The target was subunit B of a bacterial aspartyl/glutamyl-tRNA amidotransferase, possibly a single domain of it: MKQITDSGAIESLVDEVLAANAANVAEFKAGKEKAFNALVGQVMKAAKGKANPQQVNDLLRKKLTD

The starting binder was an antibody Fv with a heavy and a light chain: VH: EVQLVESGGGLVQPKGSLKLSCAASGFTFSKYYMNWVRQAPGKGLEWVARIRVKSLDYATYYADSVKDRFTISRDDSQSMLYLQMNNLKTEDTAMYYCVRIHQGTPGGIYTIYLDYWGQGTLVTVSA VL: DIQMTQSTSSLSASLGDRVTISCRASQDDGLGVNWYQQKPDGTVKVLIYYADYLASGVPSRFSGSGSGTDYSLTISNLEQEDIATYFCQQGDDVPVTFGGGTKLEIK

Predicted starting complex, target first:
């Protein structure tokens, strides 16, 4: 079973998770930095553990802070 | 080389106002959250305020002890952080530090820490 | 809000000693604890983040450990430049809170 290495595929999972987890996004925007780790967990769950956690963190941070 | 240089401290009477500045250099200022942290003489460190970045609407957060009296702000074009202090009290006497926040992902876990601190500027509130 | 407690406010040790400074959080936020060093001249720098990661440029004689609510900073082979006050800090949420500090002196 191949690990997901396509950055576009991981970015799509990130976009889906952000759209589906508005409460965690709202908590993060309200100053709860730990809500970010909940979003990472949801992306890793959607990827069935086959995504690189550092890559997921980097993409989520970019999407939420850039 | 990252540098944070505070200024604007001084002697002020109770109920007075003072505006602190912090000049940042050596990094892309607009990408970083910033804090003010203070230390009363002989005491420990106390967080005062945080400001986020433009993509998070420059959201601000304050310690309860200063809420509604202090305002943190930033000017990304000049790489400046500010602290407007109003209705000052004797308990606001402290060294005020400008502090950069680093965001890291150790072991895939997002965390933040206060990675660069200025030298501080002293505020004395005395009758 | 998370309260951070450093039960030892000051500590004396000899050059070359191993020293351990303790910190307790009032609740576990899952994100560990950061440690800071404040030199006598007032300069502050980060030593450890997320319980046990060494910050860039920090000597390897510094280490962190702990999980949940109990954390410690260890300095092995104590040197003269380690005279400082050490603060722990909860790692992620506002309001940001620090422990009361532990002043380390060389006897």
């Amino acid at each position: 079973m191949k690990q997901i290495t396509d950055s576009g595929a991981i970015e799509s999972l990130v976009d889906e998770v952000l759209a589906a987890n508005a409460a965690n996004v709202a908590e993060f925007k309200a100053g709860k930095e730990k809500a970010f780790n909940a979003l990472v967990g949801q992306v890793m769950k959607a990827a069935k553990g086959k995504a690189n956690p550092q890559q997921v963190n980097d993409l989520l941070r970019k999407k939420l802070t850039d | 080389e990252v540098q944070l240089v505070e200024s604007g401290g001084g002697l002020v009477q109770p109920k007075g106002s003072l505006k602190l500045s912090c000049a940042a250099s050596g990094f892309t200022f607009s990408k970083y959250y910033m804090n003010w942290v203070r230390q009363a003489p002989g005491k420990g460190l106390e967080w005062v305020a945080r400001i986020r970045v433009k993509s998070l609407d420059y959201a601000t957060y304050y310690a309860d002890s200063v809420k509604d009296r202090f305002t943190i702000s930033r000017d990304d074009s000049q790489s400046m952080l500010y602290l407007q202090m109003n209705n000052l009290k004797t308990e606001d006497t402290a060294m005020y530090y400008c502090v950069r926040i680093h965001q890291g992902t150790p072991g895939g876990i997002y965390t933040i820490y206060l990675d660069y601190w200025g030298q501080g500027t002293l505020v004395t509130v005395s009758a | 809000d998370i309260q951070m407690t450093q039960s030892t406010s000051s500590l004396s040790a000899s050059l070359g000693d191993r020293v351990t400074i303790s910190c307790r959080a009032s609740q576990d936020d899952g994100l560990g604890v950061n440690w800071y060093q404040q030199k006598p001249d007032g300069t502050v720098k980060v030593l450890i983040y997320y319980a046990d990661y060494l910050a860039s440029g920090v000597p390897s004689r510094f280490s962190g450990s702990g999980s949940g609510t109990d954390y410690s900073l260890t300095i092995s082979n104590l040197e003269q430049e380690d005279i400082a006050t050490y603060f722990c800090q909860q790692g992620d949420d506002v309001p940001v809170t620090f422990g009361g500090g532990t002043k380390l002196e060389i006897k």

The site was largely helical. Target Glu33 lay at its center, contacted by both chains, with target Phe28 and Lys29 under heavy CDR-H2, target Phe36, Asn37 and Asn57 under CDR-H3, and target Lys34 against the light chain. Residues are numbered sequentially along each chain, not by an antibody scheme.

All structures and binding outcomes here were predicted by computation, and none was measured. Each variant was compared with the parent sequence, the best design up to that point, and was discarded unless it improved on it.

## Heavy Tyr110→Leu

Heavy Tyr110, in CDR-H3, hydrogen-bonded to target Glu33, lay against Glu33 and Phe36, and bonded through its backbone to target Asn37. With leucine there, the variant was predicted to bind worse. No reliable complex emerged. Leucine can cover a hydrophobic surface but offers a carboxylate no hydrogen bond, which probably mattered.

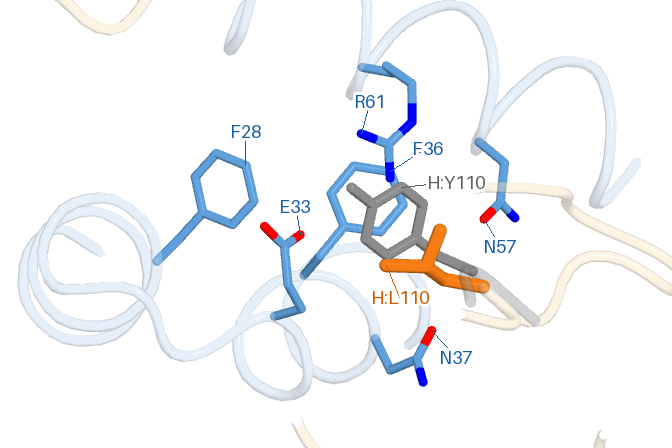
Heavy Tyr110→Leu near target Glu33, Phe36 and Asn37, with the old side chain gray, the new one orange and target residues blue. Only one of the repeated predictions is pictured each time, with dashes for its possible hydrogen bonds; the description keeps to bonds found in a majority of the models.

## Heavy Gln103→Lys

Heavy Gln103, also in CDR-H3, only grazed target Arg61. Lysine was predicted to bind better and joined the parent sequence. It brushed target Arg61 and Thr65, contacts too faint to explain the gain.

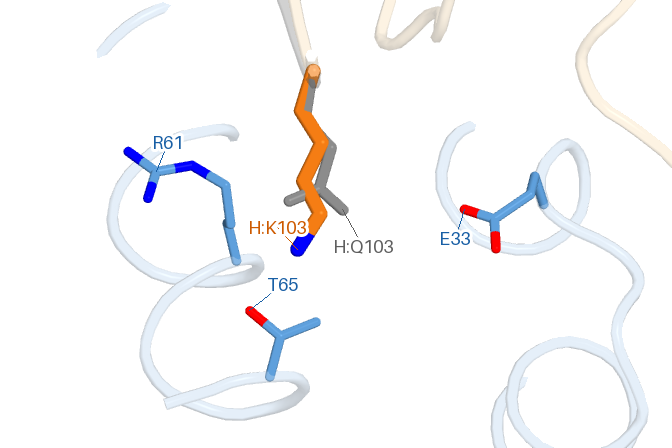
Heavy Gln103→Lys with target Glu33, Arg61 and Thr65.

## Heavy Tyr110→Leu alongside Lys103

The leucine replacement was repeated in the new parent sequence, where heavy Tyr110 still engaged target Glu33, Phe36 and Asn37. Predicted binding was far worse. Again the binder could not be placed with confidence, consistent with a need for a polar side chain here.

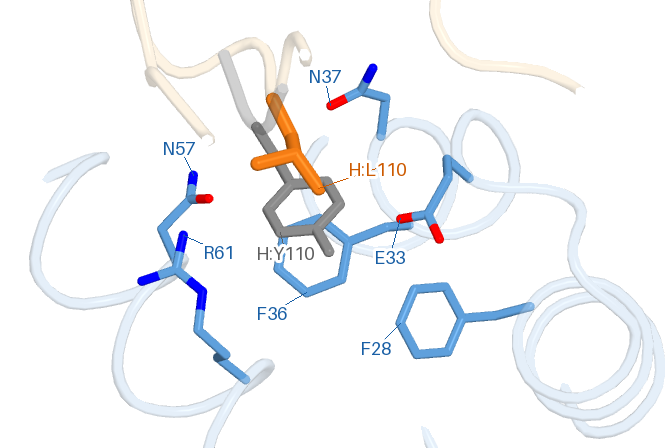
Heavy Tyr110→Leu with target Glu33, Phe36, Asn37 and Arg61.

## Heavy Arg52→Tyr

Heavy Arg52, in CDR-H2, formed a salt bridge with target Glu33 and hydrogen bonds to the backbone of target Phe28 and Lys29. The tyrosine variant was predicted to bind far worse. Its position on the target was uncertain. Arginine combines a positive charge with several hydrogen-bond donors, and a lone hydroxyl presumably could not do both jobs.

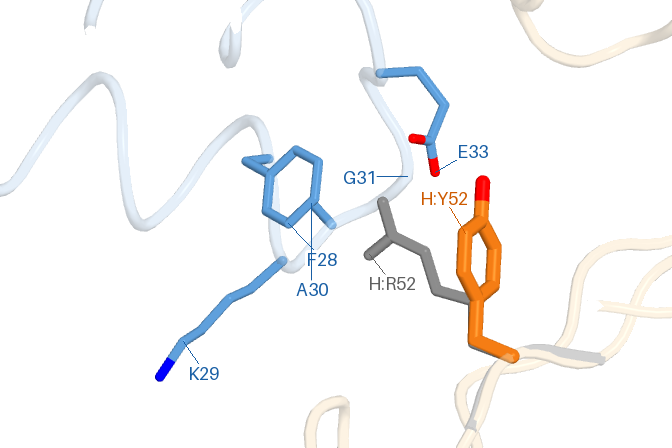
Heavy Arg52→Tyr, laid onto the earlier design's pose, with target Phe28, Lys29 and Glu33.

## Heavy Tyr110→His

Here histidine replaced the tyrosine that bonded to target Glu33 and Asn37 and rested on Phe36. This variant was predicted to bind far better and became the parent sequence.

Heavy His110 kept those bonds and the Phe36 contact, and added a hydrogen bond to target Arg61. Heavy Thr105 and the backbone of heavy Gly104 also bonded to that arginine, and Thr105 settled against target Gln54. Histidine's compact ring can both donate and accept hydrogen bonds, which likely suited a spot between an acid and a base and let the loop fit more closely.

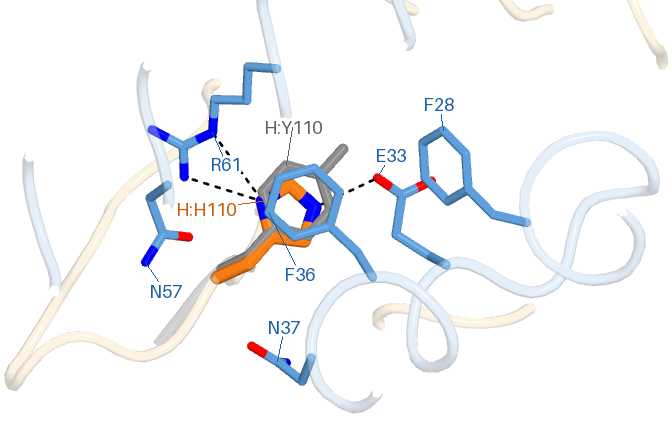
Heavy Tyr110→His with target Glu33, Phe36, Asn37 and Arg61.

## Heavy Arg52→Gln

In this parent sequence, heavy Arg52 paired with target Glu33, bonded to the target Phe28 backbone and leaned on target Gly31. Glutamine was predicted to bind worse. It merely skimmed target Lys29, Gly31 and Glu33. Heavy Leu56 and Tyr61 picked up contacts, but these apparently could not make up for arginine's charge and reach.

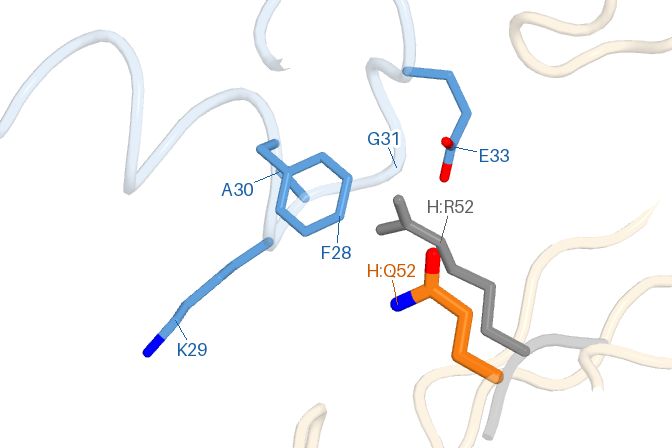
Heavy Arg52→Gln with target Phe28, Lys29, Gly31 and Glu33.

## Heavy Gly108→Tyr

Heavy Gly108, in CDR-H3, made a backbone hydrogen bond to target Asn57. Adding a tyrosine side chain made predicted binding worse. The bond survived and the new residue lay against target Pro53 and Gln54, but heavy Gly104 lost its bond to target Arg61. The bulk may have shifted the loop, costing more than the added surface returned.

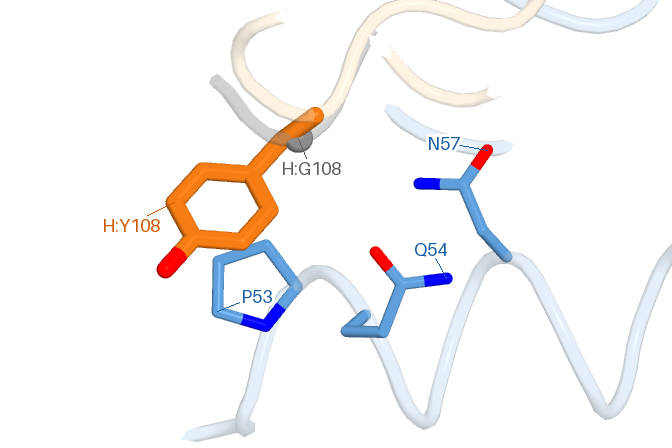
Heavy Gly108→Tyr with target Pro53, Gln54 and Asn57.

## Heavy Arg52→Phe

Phenylalanine took the place of the arginine that held target Glu33 and the Phe28 backbone. The variant was predicted to bind far worse. It yielded no trustworthy model, plausibly because a nonpolar ring can supply neither the salt bridge nor the hydrogen bond.

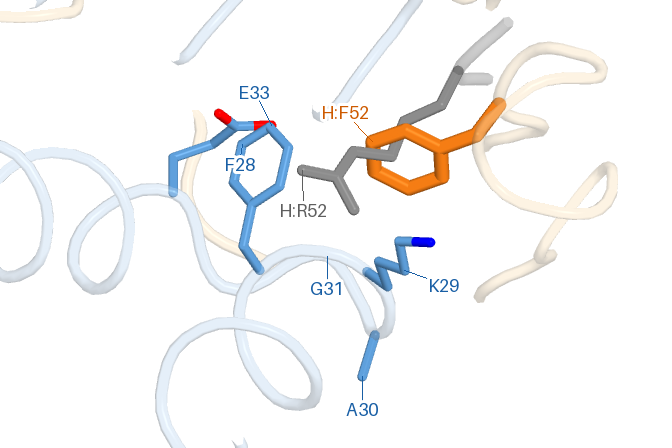
Heavy Arg52→Phe with target Phe28, Gly31 and Glu33.

## Light Asp93→Gln

Light Asp93, in CDR-L3, sat against target Lys32 and Lys34 and hydrogen-bonded to the backbone of target Glu33 and Lys34. With glutamine, the design was predicted to bind worse. The new residue made no lasting contact with the target, although light Asp29 and heavy Tyr61 gained some. A short, negative side chain probably suited this lysine-flanked backbone better than a longer, neutral one.

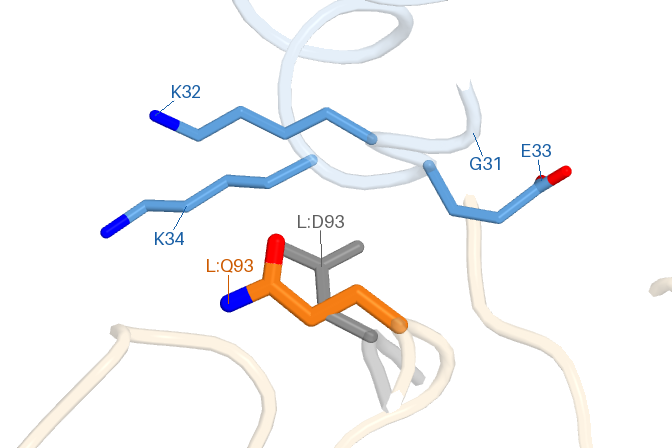
Light Asp93→Gln with target Lys32, Glu33 and Lys34.

## Heavy His110→Glu

Heavy His110 linked target Glu33 and Arg61 while contacting Phe36 and Asn37. Glutamate in its place was predicted to bind far worse. No convincing complex formed. An acid might have paired with target Arg61, but it would likely also have repelled target Glu33.

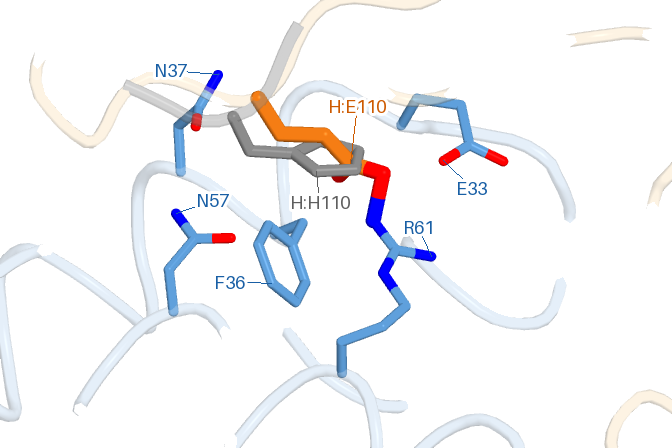
Heavy His110→Glu with target Glu33, Phe36 and Arg61.

## Heavy Leu56→Val

Heavy Leu56, in CDR-H2, nestled against target Phe28 and Lys29. Shortening it to valine left predicted binding far worse. Valine made only glancing contact with target Phe28, Lys29 and Leu64. Though still hydrophobic, it seemed too short to fill the space.

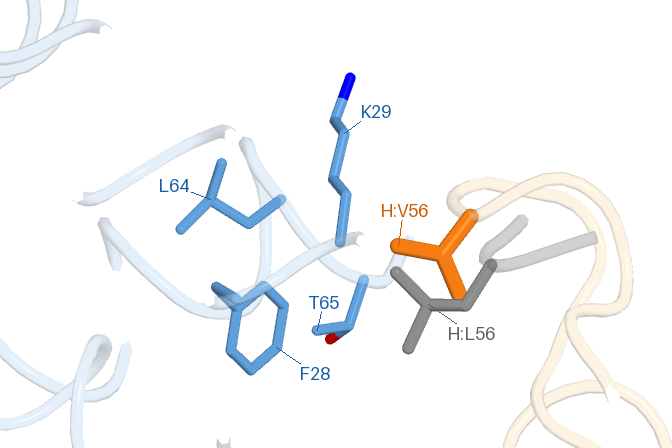
Heavy Leu56→Val with target Phe28, Lys29 and Leu64.

## Heavy Ser55→Ala

Next door, heavy Ser55 rested on target Thr65 and hydrogen-bonded to its backbone. The alanine variant was predicted to bind better and was carried forward. Heavy Ala55 kept the nonpolar contact without the bond, while light Asp93 lost its packing against target Lys34. The contacts did not explain the gain, though a hydrogen bond near a chain end may be worth little when water can make it equally well.

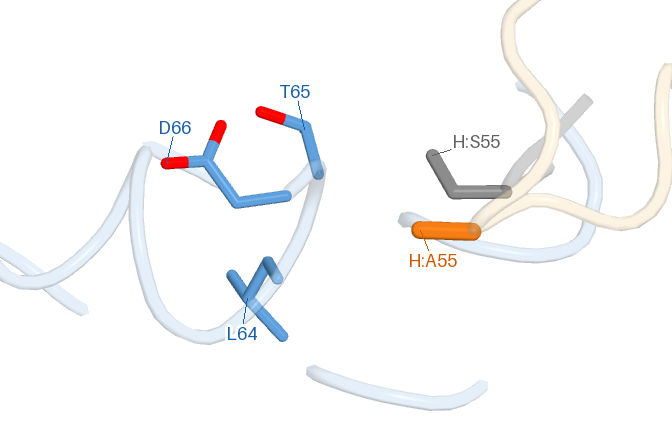
Heavy Ser55→Ala with target Leu64, Thr65 and Asp66.

## Heavy Arg52→Val

Heavy Arg52 now bonded to the backbone of both target Phe28 and Lys29, besides touching Gly31 and pairing with Glu33. Valine was predicted to bind far worse. The binding mode was unresolved. Like the other replacements here it lacked a positive charge, and it was probably also too short to reach these partners.

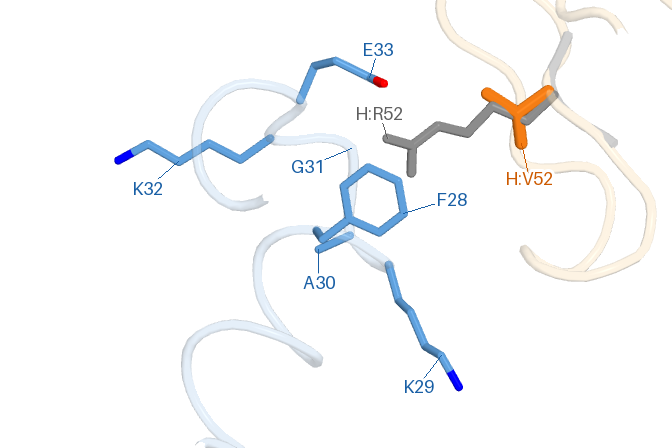
Heavy Arg52→Val, laid onto the earlier design's pose, with target Phe28, Lys29 and Glu33.

## Heavy His110→Gln

Glutamine, another hydrogen-bond donor and acceptor, replaced the histidine between target Glu33 and Arg61. The prediction was for far worse binding.

Heavy Gln110 reproduced histidine's contacts, but its neighbors suffered. Heavy Gly104 and Thr105 lost their bonds to target Arg61, heavy Ile112 left target Glu33, and heavy Lys103 lay close to the like-charged Arg61. The rigid ring may have organized this network in a way that a flexible amide could not.

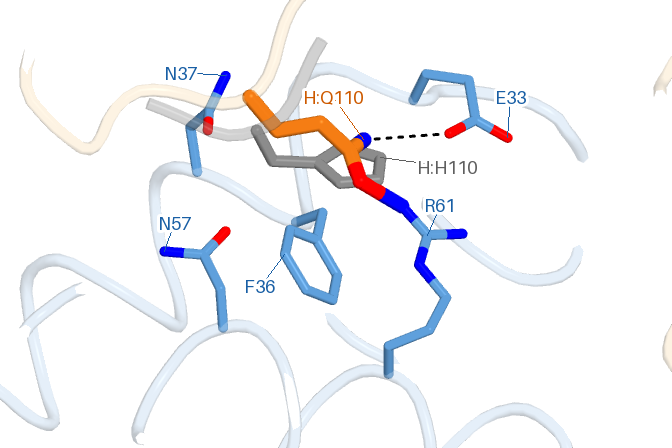
Heavy His110→Gln with target Glu33, Phe36 and Arg61.

## Heavy His110→Tyr

This replacement put the original tyrosine back in place of the histidine bridging target Glu33 and Arg61. It was predicted to bind far worse. Tyrosine contacted target Glu33, Phe36 and Asn37 as before, but the bonds from heavy positions 104, 105 and 110 to target Arg61 vanished, as did the packing of heavy Thr105 against target Gln54. This mirrored the earlier change and supported the idea that the network depended on histidine.

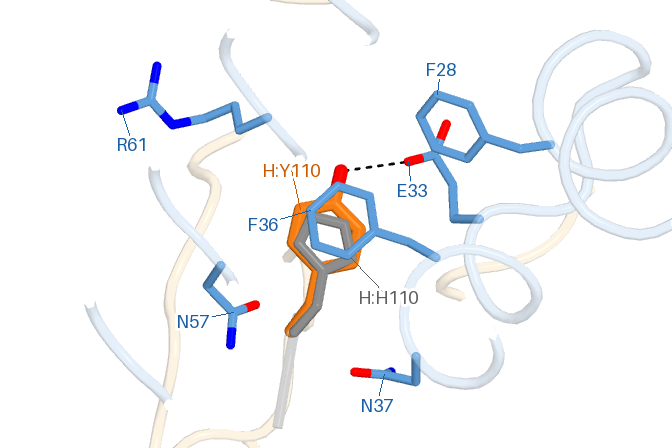
Heavy His110→Tyr with target Glu33, Phe36 and Arg61.

## Heavy Leu56→Phe

Heavy Leu56, lying against target Phe28 and Lys29, was enlarged to phenylalanine. Predicted binding became far worse. The complex could not be modelled dependably. Taken with valine, this suggested that the spot required leucine's size and shape as well as its hydrophobicity.

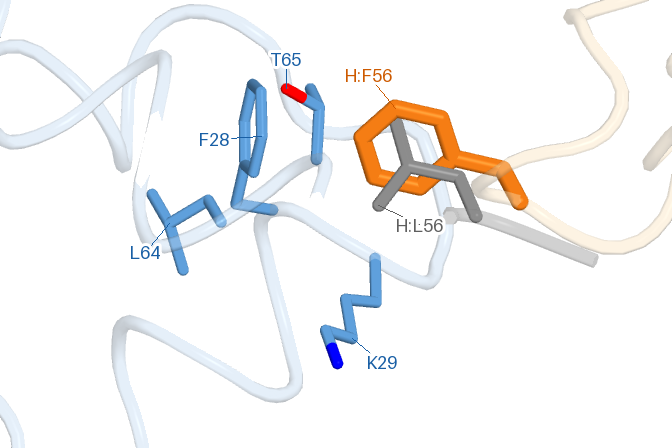
Heavy Leu56→Phe with target Phe28, Lys29 and Leu64.

## The resulting design and the target's preferences

The best design carried heavy Ser55→Ala, Gln103→Lys and Tyr110→His: VH: EVQLVESGGGLVQPKGSLKLSCAASGFTFSKYYMNWVRQAPGKGLEWVARIRVKALDYATYYADSVKDRFTISRDDSQSMLYLQMNNLKTEDTAMYYCVRIHKGTPGGIHTIYLDYWGQGTLVTVSA VL: DIQMTQSTSSLSASLGDRVTISCRASQDDGLGVNWYQQKPDGTVKVLIYYADYLASGVPSRFSGSGSGTDYSLTISNLEQEDIATYFCQQGDDVPVTFGGGTKLEIK

It was predicted to bind far better than the start, with a confidently modelled interface in which heavy Lys103 hydrogen-bonded to target Thr65.

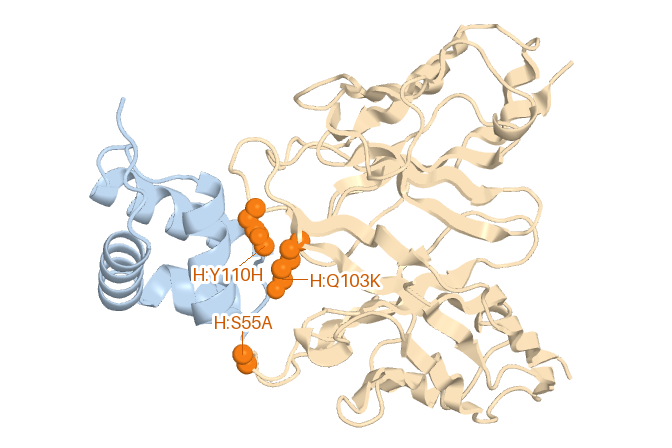
The whole final complex, with the target pale blue, the binder pale orange and side chains that differ from the start as orange spheres.

The predictions favored a binder that surrounded target Glu33 with polar partners and also engaged target Arg61. Heavy position 52 needed arginine, with its charge and donors for the target backbone. Heavy 110 did best with histidine, bridging target Glu33 and Arg61, and heavy 56 with leucine against target Phe28 and Lys29. Aspartate suited light 93 between the target's lysines, while alanine at heavy 55 and lysine at heavy 103 helped for less clear reasons.

The predictions argued against uncharged residues at heavy 52, nonpolar or acidic ones at heavy 110, resizing heavy 56 and adding bulk at heavy 108. They also disfavored replacements that kept their own contacts but broke their neighbors' hydrogen bonds to target Arg61.